Q: The target is a four helix bundle protein from Candidatus Tenderia electrophaga, and the binder is a nanobody, numbered here sequentially along the chain.
Target sequence: MNEYRFEEEETWKLARELAWDVYSITNRGAFAGDHRVRNSVRRASFAIMANIAEGVERGGTLEFVRYLSDAKDEVEELHHQLQQAEQKGFITEVARTRLDQTLESLGCMISGLMTSINQEFLNSGSVSVDYQVV
Starting binder sequence: QVQLQESGGGLVQPGGSLRLSCAASGSLFGIFYMGWYRQDPGKGRELVALIFPDGFTFYAGSVKGRFTISRDNAKNTVYLEMSSLKPEDTAVYYCNALRMDPSGRQYDFWGQGTQVTVSS

Predicted complex (target, then binder):
Amino acid sequence: MNEYRFEEEETWKLARELAWDVYSITNRGAFAGDHRVRNSVRRASFAIMANIAEGVERGGTLEFVRYLSDAKDEVEELHHQLQQAEQKGFITEVARTRLDQTLESLGCMISGLMTSINQEFLNSGSVSVDYQVV
Amino acid sequence: QVQLQESGGGLVQPGGSLRLSCAASGSLFGIFYMGWYRQDPGKGRELVALIFPDGFTFYAGSVKGRFTISRDNAKNTVYLEMSSLKPEDTAVYYCNALRMDPSGRQYDFWGQGTQVTVSS
């Protein structure tokens, strides 16, 4: 069993929690009247899950790091979209702040997982790689 | 408590189509996220498609445009229509049901899986 498997599960669970929170908040208020904004926010939240899942499928490979990097990009995209949603009055500052705290935690967990995978390759004496820690 | 039973798997040629079904028993089907995952031997499960209680759907990039998830709340059933199947779609496909209550507690249920094999 590789050392980052627990972190994979915790990261995945947090991504699912985020997706449920996004679903719940976008099922109310101004989101109900604007399916474009609702669907955009929901898409970003589930793209995080999808990229983590694709990475887990790769197991301890450097391709896993690339998928996790894509998941981080979706975290930043969702952060941007939530700020826009607040500016447009779709969510309150309190709701946006709560979701951002979850996003920040998820981003940190993704980065930690990427570091653990890279460290495992360095410690194992695996073949030399051209990539740097992202 | 929810129990899930997948069906519809089988052997199909590349380019072919299959329809998977997942029958759910138990109450409250309409409030669950429903999903399909797949797993190659020796690997973890990968998300294939997800459908929300209100019908919103999400697809993994590798299947987008080829697979369609749908749900029939009256029959407590979720479907995965698979078209343009490729050898890399060969896997055991699992149905999943997820719900969180307002306190954040997760209820997570899995089926036993159905084999899909794409080969000439």
């Amino acid at each position: 069993m590789n050392e980052y498997r627990f972190e994979e599960e915790e990261t995945w669970k947090l991504a699912r929690e985020l997706a449920w929170d996004v679903y719940s908040i976008t099922n109310r208020g101004a989101f109900a009247g604007d399916h474009r904004v609702r669907n955009s926010v929901r898409r970003a939240s589930f793209a995080i899950m999808a990229n983590i899942a694709e990475g887990v499928e790769r197991g301890g490979t450097l391709e896993f790091v690339r998928y996790l990097s894509d998941a981080k990009d979706e975290v930043e995209e969702l952060h941007h979209q939530l700020q826009q949603a607040e500016q447009k009055g779709f969510i309150t500052e309190v709701a946006r702040t709560r979701l951002d705290q979850t996003l920040e935690s998820l981003g940190c967990m993704i980065s930690g997982l990427m570091t653990s995978i890279n460290q495992e390759f360095l410690n194992s004496g695996s073949v030399s790689v051209d990539y740097q820690v992202v | 408590q929810v129990q899930l039973q997948e069906s519809g798997g089988g052997l199909v040629q590349p380019g072919g189509s299959l329809r998977l079904s997942c029958a759910a028993s138990g109450s409250l089907f309409g409030i669950f996220y429903m999903g399909w995952y797949r797993q190659d031997p020796g690997k973890g499960r990968e998300l294939v498609a997800l459908i929300f209680p209100d019908g919103f759907t999400f697809y993994a990039g590798s299947v987008k445009g080829r697979f369609t998830i749908s749900r029939d709340n009256a029959k407590n059933t979720v479907y995965l229509e698979m078209s343009s199947l490729k050898p890399e779609d060969t896997a055991v496909y699992y149905c999943n049901a997820l719900r969180m209550d307002p306190s954040g507690r997760q209820y997570d249920f899995w089926g036993q899986g159905t084999q899909v094999t794409v080969s000439s």
How does this starting design sit on the target?

A: It lies across the target's helices, using all three binding loops (the CDRs). In CDR1, the binder's Tyr33 packs against the target's Trp20 and Tyr23. In CDR2, Leu50, Phe52, Phe56 and Phe58 gather around the target's Phe46, while Asp54 forms a salt bridge with the target's Arg42. In CDR3, Met100 rests on Trp20 and Asp108 pairs with Arg16. The structures and the binding effects discussed here are all computed, not measured.

Q: In what direction, if any, would Phe29 to Asp, in CDR1, move binding to the target?

A: Upward, and by a large predicted margin, so this variant becomes the best design so far. The contacts don't explain it directly: neither Phe29 nor Asp29 steadily touches the target. The pose does shift, and the binder's Phe32 takes over from Tyr33 against the target's Trp20 and Tyr23. Tyr37 also leaves Trp12. How the mutation brings this about remains unclear.

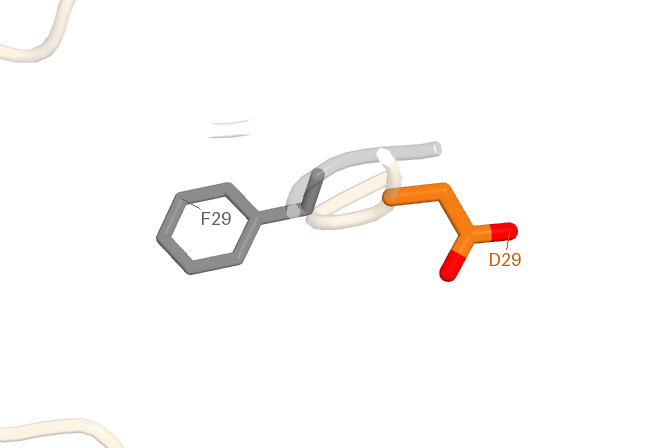
Close-up of Phe29 to Asp, with the old side chain gray and the new one orange; no target residue (blue) is close enough to be drawn. Throughout, dashed lines are the polar contacts of just the one model drawn; only those that persist from model to model count as bonds in the text.

Q: Give a verdict on Phe58 to Lys, in CDR2: tighter, looser, or same binding?

A: Looser, according to the prediction, so Phe58 stays. In the best design so far, Phe58 packs against the target's Arg43, Phe46 and Ala47. Lys58 ends up against Trp20 instead, in a different pose. A likely reason is that a positively charged side chain is a poor replacement for an aromatic one on a partly greasy patch that also contains an arginine.

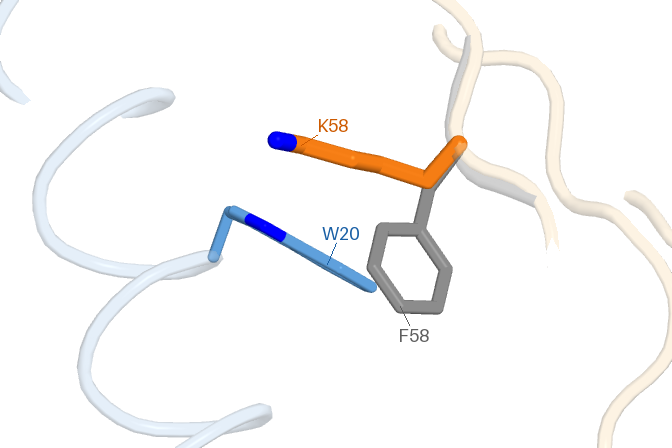
Close-up of Phe58 to Lys, with the target's Trp20.

Q: If I introduce Asp54 to Pro, also in CDR2, does binding go down?

A: Yes, it is predicted to drop a long way, and the mutation is not kept. Asp54 hydrogen-bonds to and packs on the target's Tyr23, and forms salt bridges with Arg38 and Arg42. Pro54 has only a marginal contact with Arg42. Nearby, Leu50 loses Phe46 and Phe52 swaps Tyr23 for Met49. Proline has no charge to offer the two arginines, which probably accounts for much of the loss.

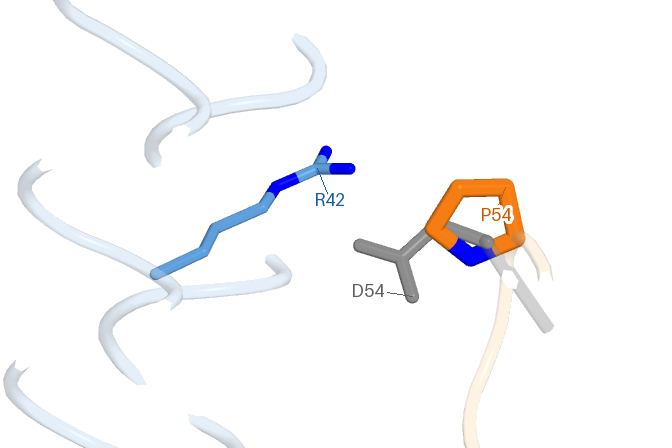
Close-up of Asp54 to Pro, with the target's Arg42.

Q: Does Asp54 to Ser make the binder–target association less stable?

A: Yes, the association is modelled as less stable, and Asp54 remains in place. Ser54 still packs on the target's Tyr23, but the hydrogen bond to that residue and the salt bridges with Arg38 and Arg42 are gone. Leu50 and Phe58 also lose their contacts with Phe46, and Phe52 loses Tyr23. Serine is polar but uncharged, so polarity alone does not seem to replace the negative charge here.

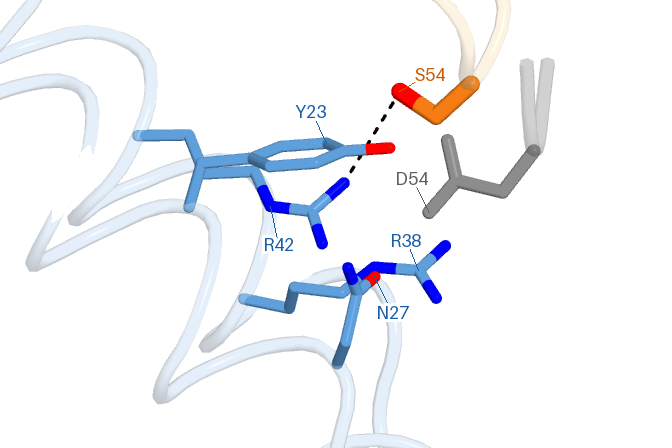
Close-up of Asp54 to Ser, with the target's Tyr23, Asn27, Arg38 and Arg42.

Q: Is the Phe32 to Met variant, changed in CDR1, an improvement over the best design so far for binding the target?

A: No, it is a step backward in the predictions, so Phe32 is retained. Phe32 packs against both Trp20 and Tyr23 of the target, whereas Met32 keeps only Trp20. Methionine is greasy but not aromatic, and that may make it a weaker partner for this aromatic pair.

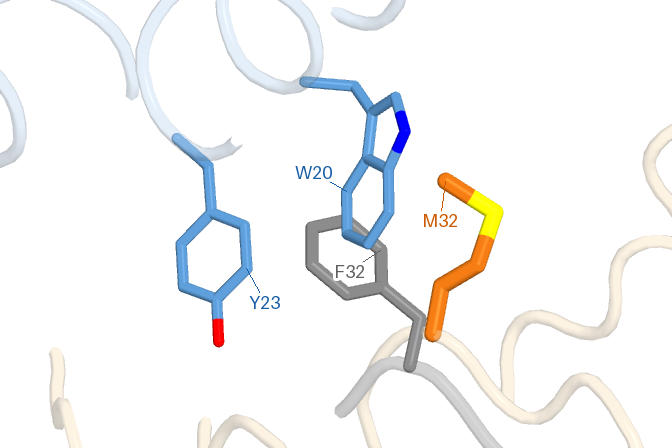
Close-up of Phe32 to Met, with the target's Trp20 and Tyr23.

Q: In what direction, if any, would Phe52 to Asp, in CDR2, move binding?

A: Upward, with a large predicted gain, and the variant becomes the best design so far. Phe52 packs on the target's Tyr23 and Phe46. Asp52 keeps Tyr23, gives up Phe46 and gains a salt bridge with Arg42. Around it, Tyr33 now reaches Met49 and Phe56 reaches Arg43, although Asp54 loses its hydrogen bond to Tyr23. The likely benefit is a second negative charge beside a positively charged part of the target.

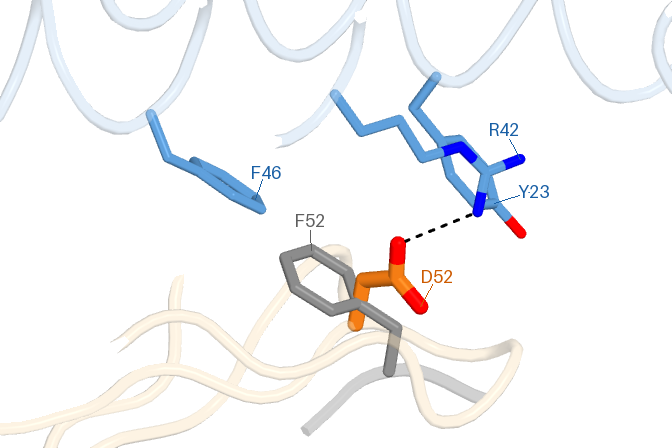
Close-up of Phe52 to Asp, with the target's Tyr23, Arg42 and Phe46.

Q: Give a verdict on Phe32 to Val, Pro53 to Ile and Asp54 to Thr together: tighter, looser, or same binding?

A: Much looser, by prediction, and none of the three is carried forward. Before the change, Phe32 packs among the target's Ala19, Trp20, Tyr23 and Phe46, Pro53 sits on Tyr23, and Asp54 pairs with Arg38 and Arg42. The variant's placement is too uncertain to say what the new side chains touch. Losing an aromatic ring and a negative charge together could plausibly hurt, but the trial cannot divide the blame among the mutations.

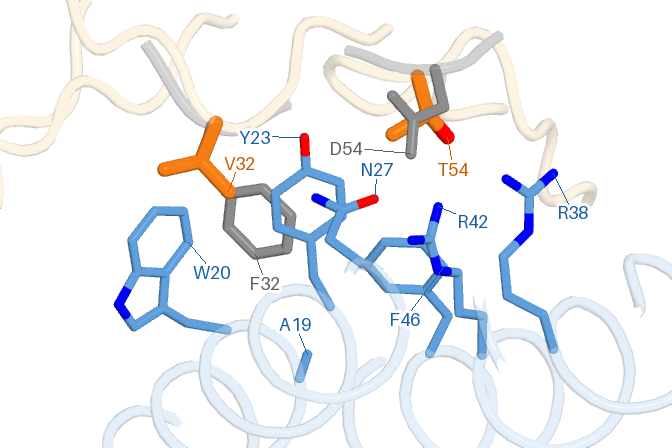
Close-up of Phe32 to Val and Asp54 to Thr, with the target's Ala19, Trp20, Tyr23, Asn27, Arg38, Arg42 and Phe46.

Q: If I introduce Tyr33 to Met, in CDR1, does binding go down?

A: Yes, a drop is predicted, and Tyr33 is kept. Tyr33 hydrogen-bonds to and packs on the target's Arg16, and also touches Phe46 and Met49. Met33 holds on to Phe46 and Met49 but loses Arg16 altogether. Methionine cannot supply tyrosine's hydroxyl group, which fits the missing hydrogen bond. The pose also shifts, and Phe32 loses its contact with Phe46.

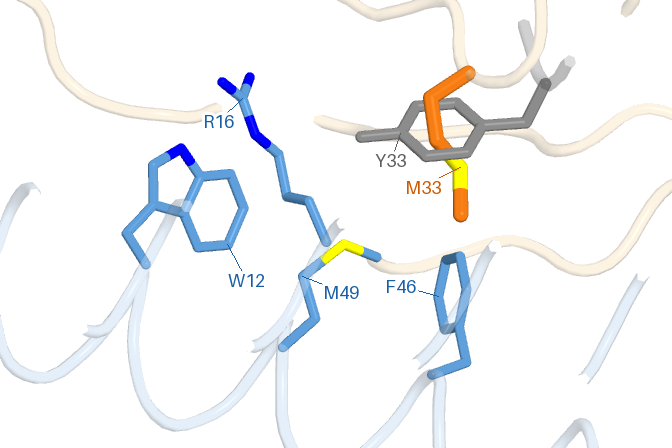
Close-up of Tyr33 to Met, with the target's Trp12, Arg16, Phe46 and Met49.

Q: Does combining Phe56 to Arg in CDR2 with Asp101 to Ser and Tyr107 to Thr in CDR3 make the association less stable?

A: No, it is expected to become more stable, and this triple variant becomes the best design so far. Phe56 packs on the target's Asn39, Arg42, Arg43 and Phe46. Arg56 still packs on the last three, and its side chain hydrogen-bonds to the backbone of Asn39. Positions 101 and 107 have no steady target contact before or after. The new hydrogen bond may help, despite the arginines nearby, but the gain belongs to the three mutations together.

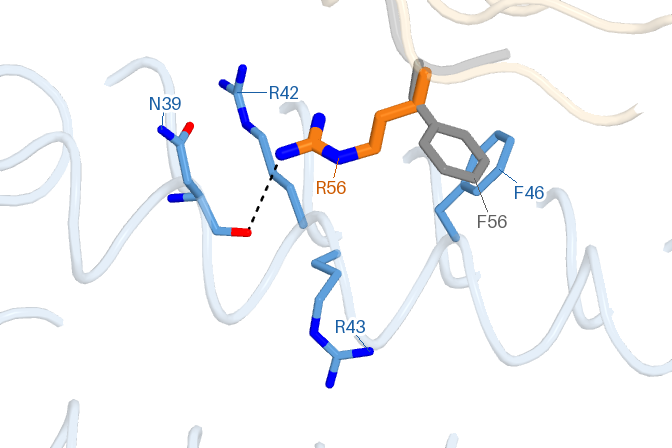
Close-up of Phe56 to Arg, with the target's Asn39, Arg42, Arg43 and Phe46.

Q: Is the Phe32 to Leu variant an improvement over the best design so far?

A: No, it is predicted to be far worse, and Phe32 stays. Phe32 packs on the target's Ala19, Trp20 and Tyr23. Leu32 lands on Phe46 and Met49 instead, in a different pose. As with methionine, a greasy side chain without a ring appears not to be enough at this position.

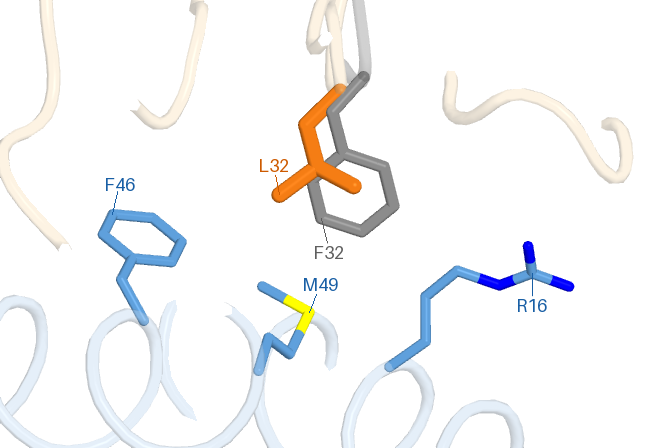
Close-up of Phe32 to Leu, with the target's Arg16, Phe46 and Met49.

Q: In what direction, if any, would Arg56 to Val move binding?

A: In no clear direction; predicted binding stays about the same, and the best design so far keeps Arg56. Val56 packs on the target's Asn39 and Arg42 but loses the hydrogen bond to Asn39's backbone and the contacts with Arg43 and Phe46. Meanwhile the binder's Phe32 and Leu50 both gain Phe46, which may offset the loss.

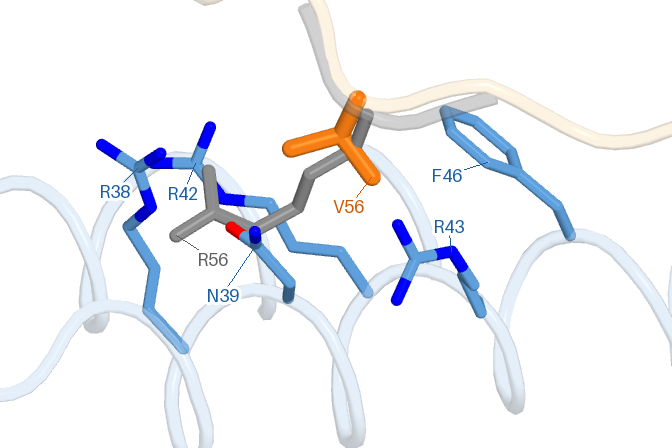
Close-up of Arg56 to Val, with the target's Arg38, Asn39, Arg42, Arg43 and Phe46.

Q: Give a verdict on Asp54 to Leu: tighter, looser, or same binding?

A: Far looser, the model predicts, so Asp54 is kept. It forms a salt bridge with the target's Arg42, which an uncharged leucine cannot do. The variant's pose is not reliable enough to describe any contacts made by Leu54, but losing the charge is a reasonable explanation.

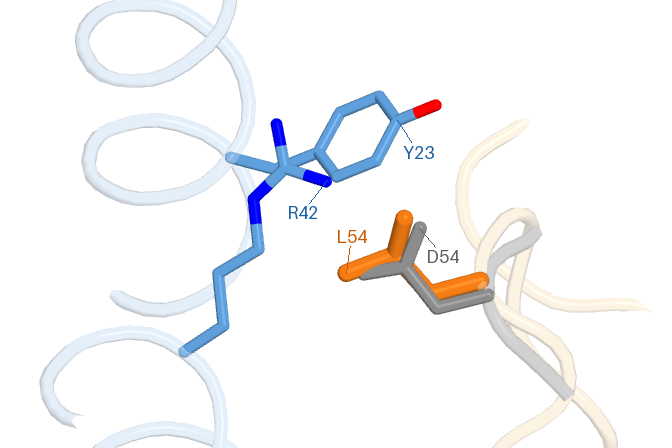
Close-up of Asp54 to Leu, with the target's Tyr23 and Arg42.

Q: If I introduce Arg56 to Met along with Leu98 to Trp and Asp108 to Tyr in CDR3, does binding go down?

A: Yes, it is predicted to fall sharply, and all three mutations are dropped. Arg56 contacts the target's Asn39, Arg42, Arg43 and Phe46, Leu98 packs on Arg16, and Asp108 forms a salt bridge with Arg16. No dependable new contacts can be read from the variant. Removing the negative charge opposite Arg16 may contribute, but the mutations were not separated.

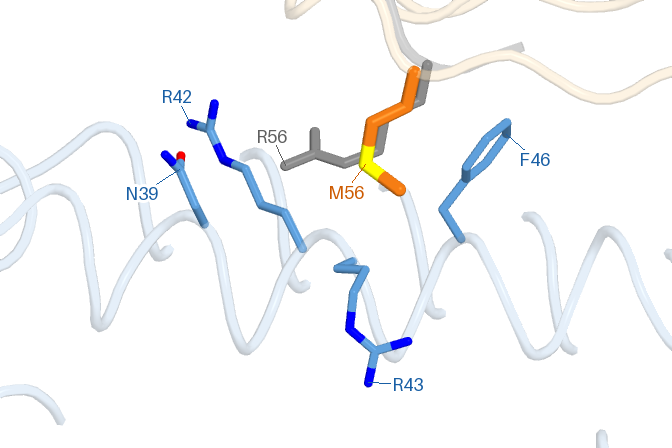
Close-up of Arg56 to Met, with the target's Asn39, Arg42, Arg43 and Phe46.

Q: Does Leu50 to Trp, in CDR2, make the association less stable?

A: Yes, much less stable by prediction, and Leu50 remains. Oddly, Trp50 touches more of the target: Trp12, Met49 and Ala53, where Leu50 packs only on Met49. But Tyr33 loses Arg16 and Asp52 loses Phe46. Perhaps the bulky tryptophan disturbs its neighbors; its own contacts do not explain the loss.

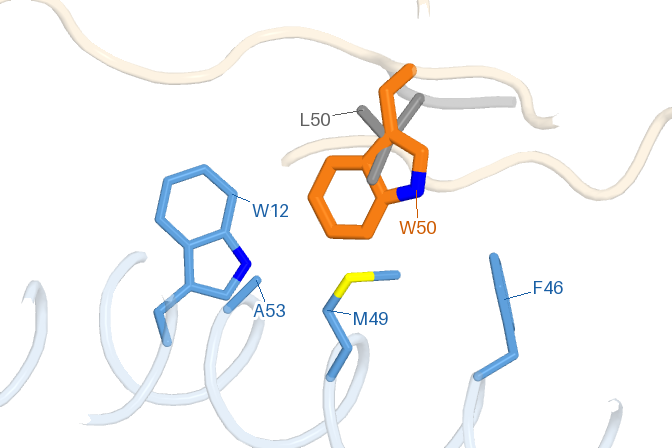
Close-up of Leu50 to Trp, with the target's Trp12, Phe46, Met49 and Ala53.

Q: Is the variant with Asp52 to Phe, Pro53 to Ser and Arg56 to Phe, all in CDR2, an improvement over the best design so far?

A: No, it is predicted to bind less well, and the three mutations are not adopted. Phe52 packs on the target's Tyr23 and Phe46, more than Asp52's contact with Phe46 alone. Ser53 only grazes Tyr23, where Pro53 packs on it. Phe56 keeps Asn39, Arg42 and Phe46 but loses Arg43 and the hydrogen bond to Asn39's backbone. Greater greasy contact may not make up for lost polar character, though the shares of the three cannot be told apart.

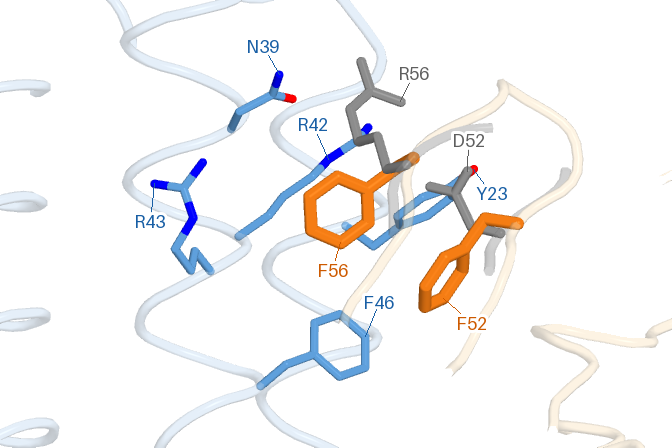
Close-up of Asp52 to Phe and Arg56 to Phe, with the target's Tyr23, Asn39, Arg42, Arg43 and Phe46.

Q: In what direction, if any, would Phe58 to Met, Leu98 to Ile and Gln106 to Leu together move binding?

A: Downward, and far, in the predictions, so the best design so far stands. Phe58 packs on the target's Ala50, Ala53 and Glu54, and Leu98 on Arg16. Gln106 packs on Lys13 and hydrogen-bonds to Arg16 and to Lys13's backbone. The variant has no trustworthy pose to compare. Leucine cannot make glutamine's side-chain hydrogen bonds, a possible factor, but no single mutation can be held responsible.

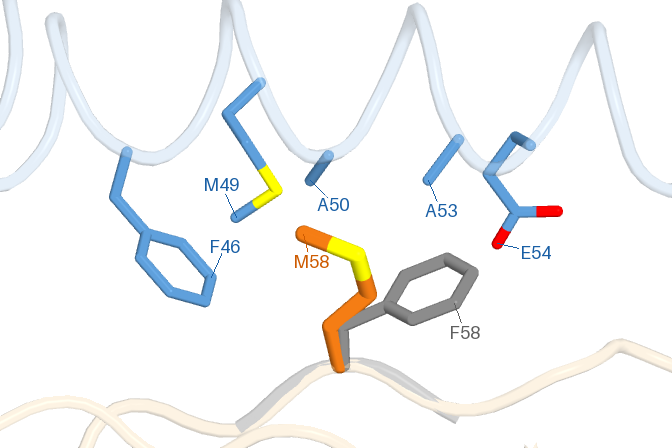
Close-up of Phe58 to Met, with the target's Phe46, Met49, Ala50, Ala53 and Glu54.

Q: Which design is the overall best, and what does it carry?

A: It is the variant with Phe29 to Asp, Phe52 to Asp, Phe56 to Arg, Asp101 to Ser and Tyr107 to Thr, predicted to bind far better than the starting design.
Final binder sequence: QVQLQESGGGLVQPGGSLRLSCAASGSLDGIFYMGWYRQDPGKGRELVALIDPDGRTFYAGSVKGRFTISRDNAKNTVYLEMSSLKPEDTAVYYCNALRMSPSGRQTDFWGQGTQVTVSS

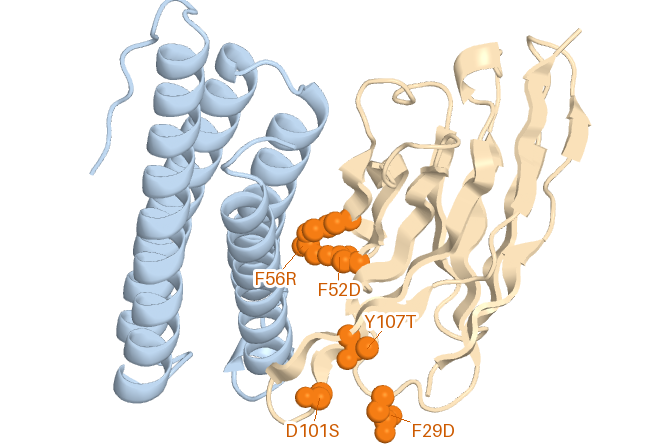
The whole final complex, with the target pale blue, the binder pale orange and the side chains that differ from the start shown as orange spheres.

Q: So what does this target want from a binder?

A: The predictions favor an aromatic ring at position 32, against the target's Trp20 and Tyr23; methionine and leucine each do worse there. They favor a negative charge at 54, facing Arg42, since proline, serine and leucine all lose ground. Asp52 beats phenylalanine when changed alone, even though its salt bridge with Arg42 is absent from the final pose. Tyrosine suits position 33, near Arg16, better than methionine does.

At 58, phenylalanine is preferred to lysine; methionine was tried only in a combination. At 50, leucine fits and tryptophan is best avoided, even though it adds contacts. Position 56 is more forgiving, with arginine and valine about equal. Asp29 helps for reasons the contacts leave open.

In CDR3, keeping Leu98, Gln106 and Asp108 near Lys13 and Arg16 is the cautious choice, because changes there were tested only in groups. Overall, the predictions favor aromatic side chains for the target's aromatic patch and acidic ones near its arginines, and they warn against trading either for mere greasiness or bulk.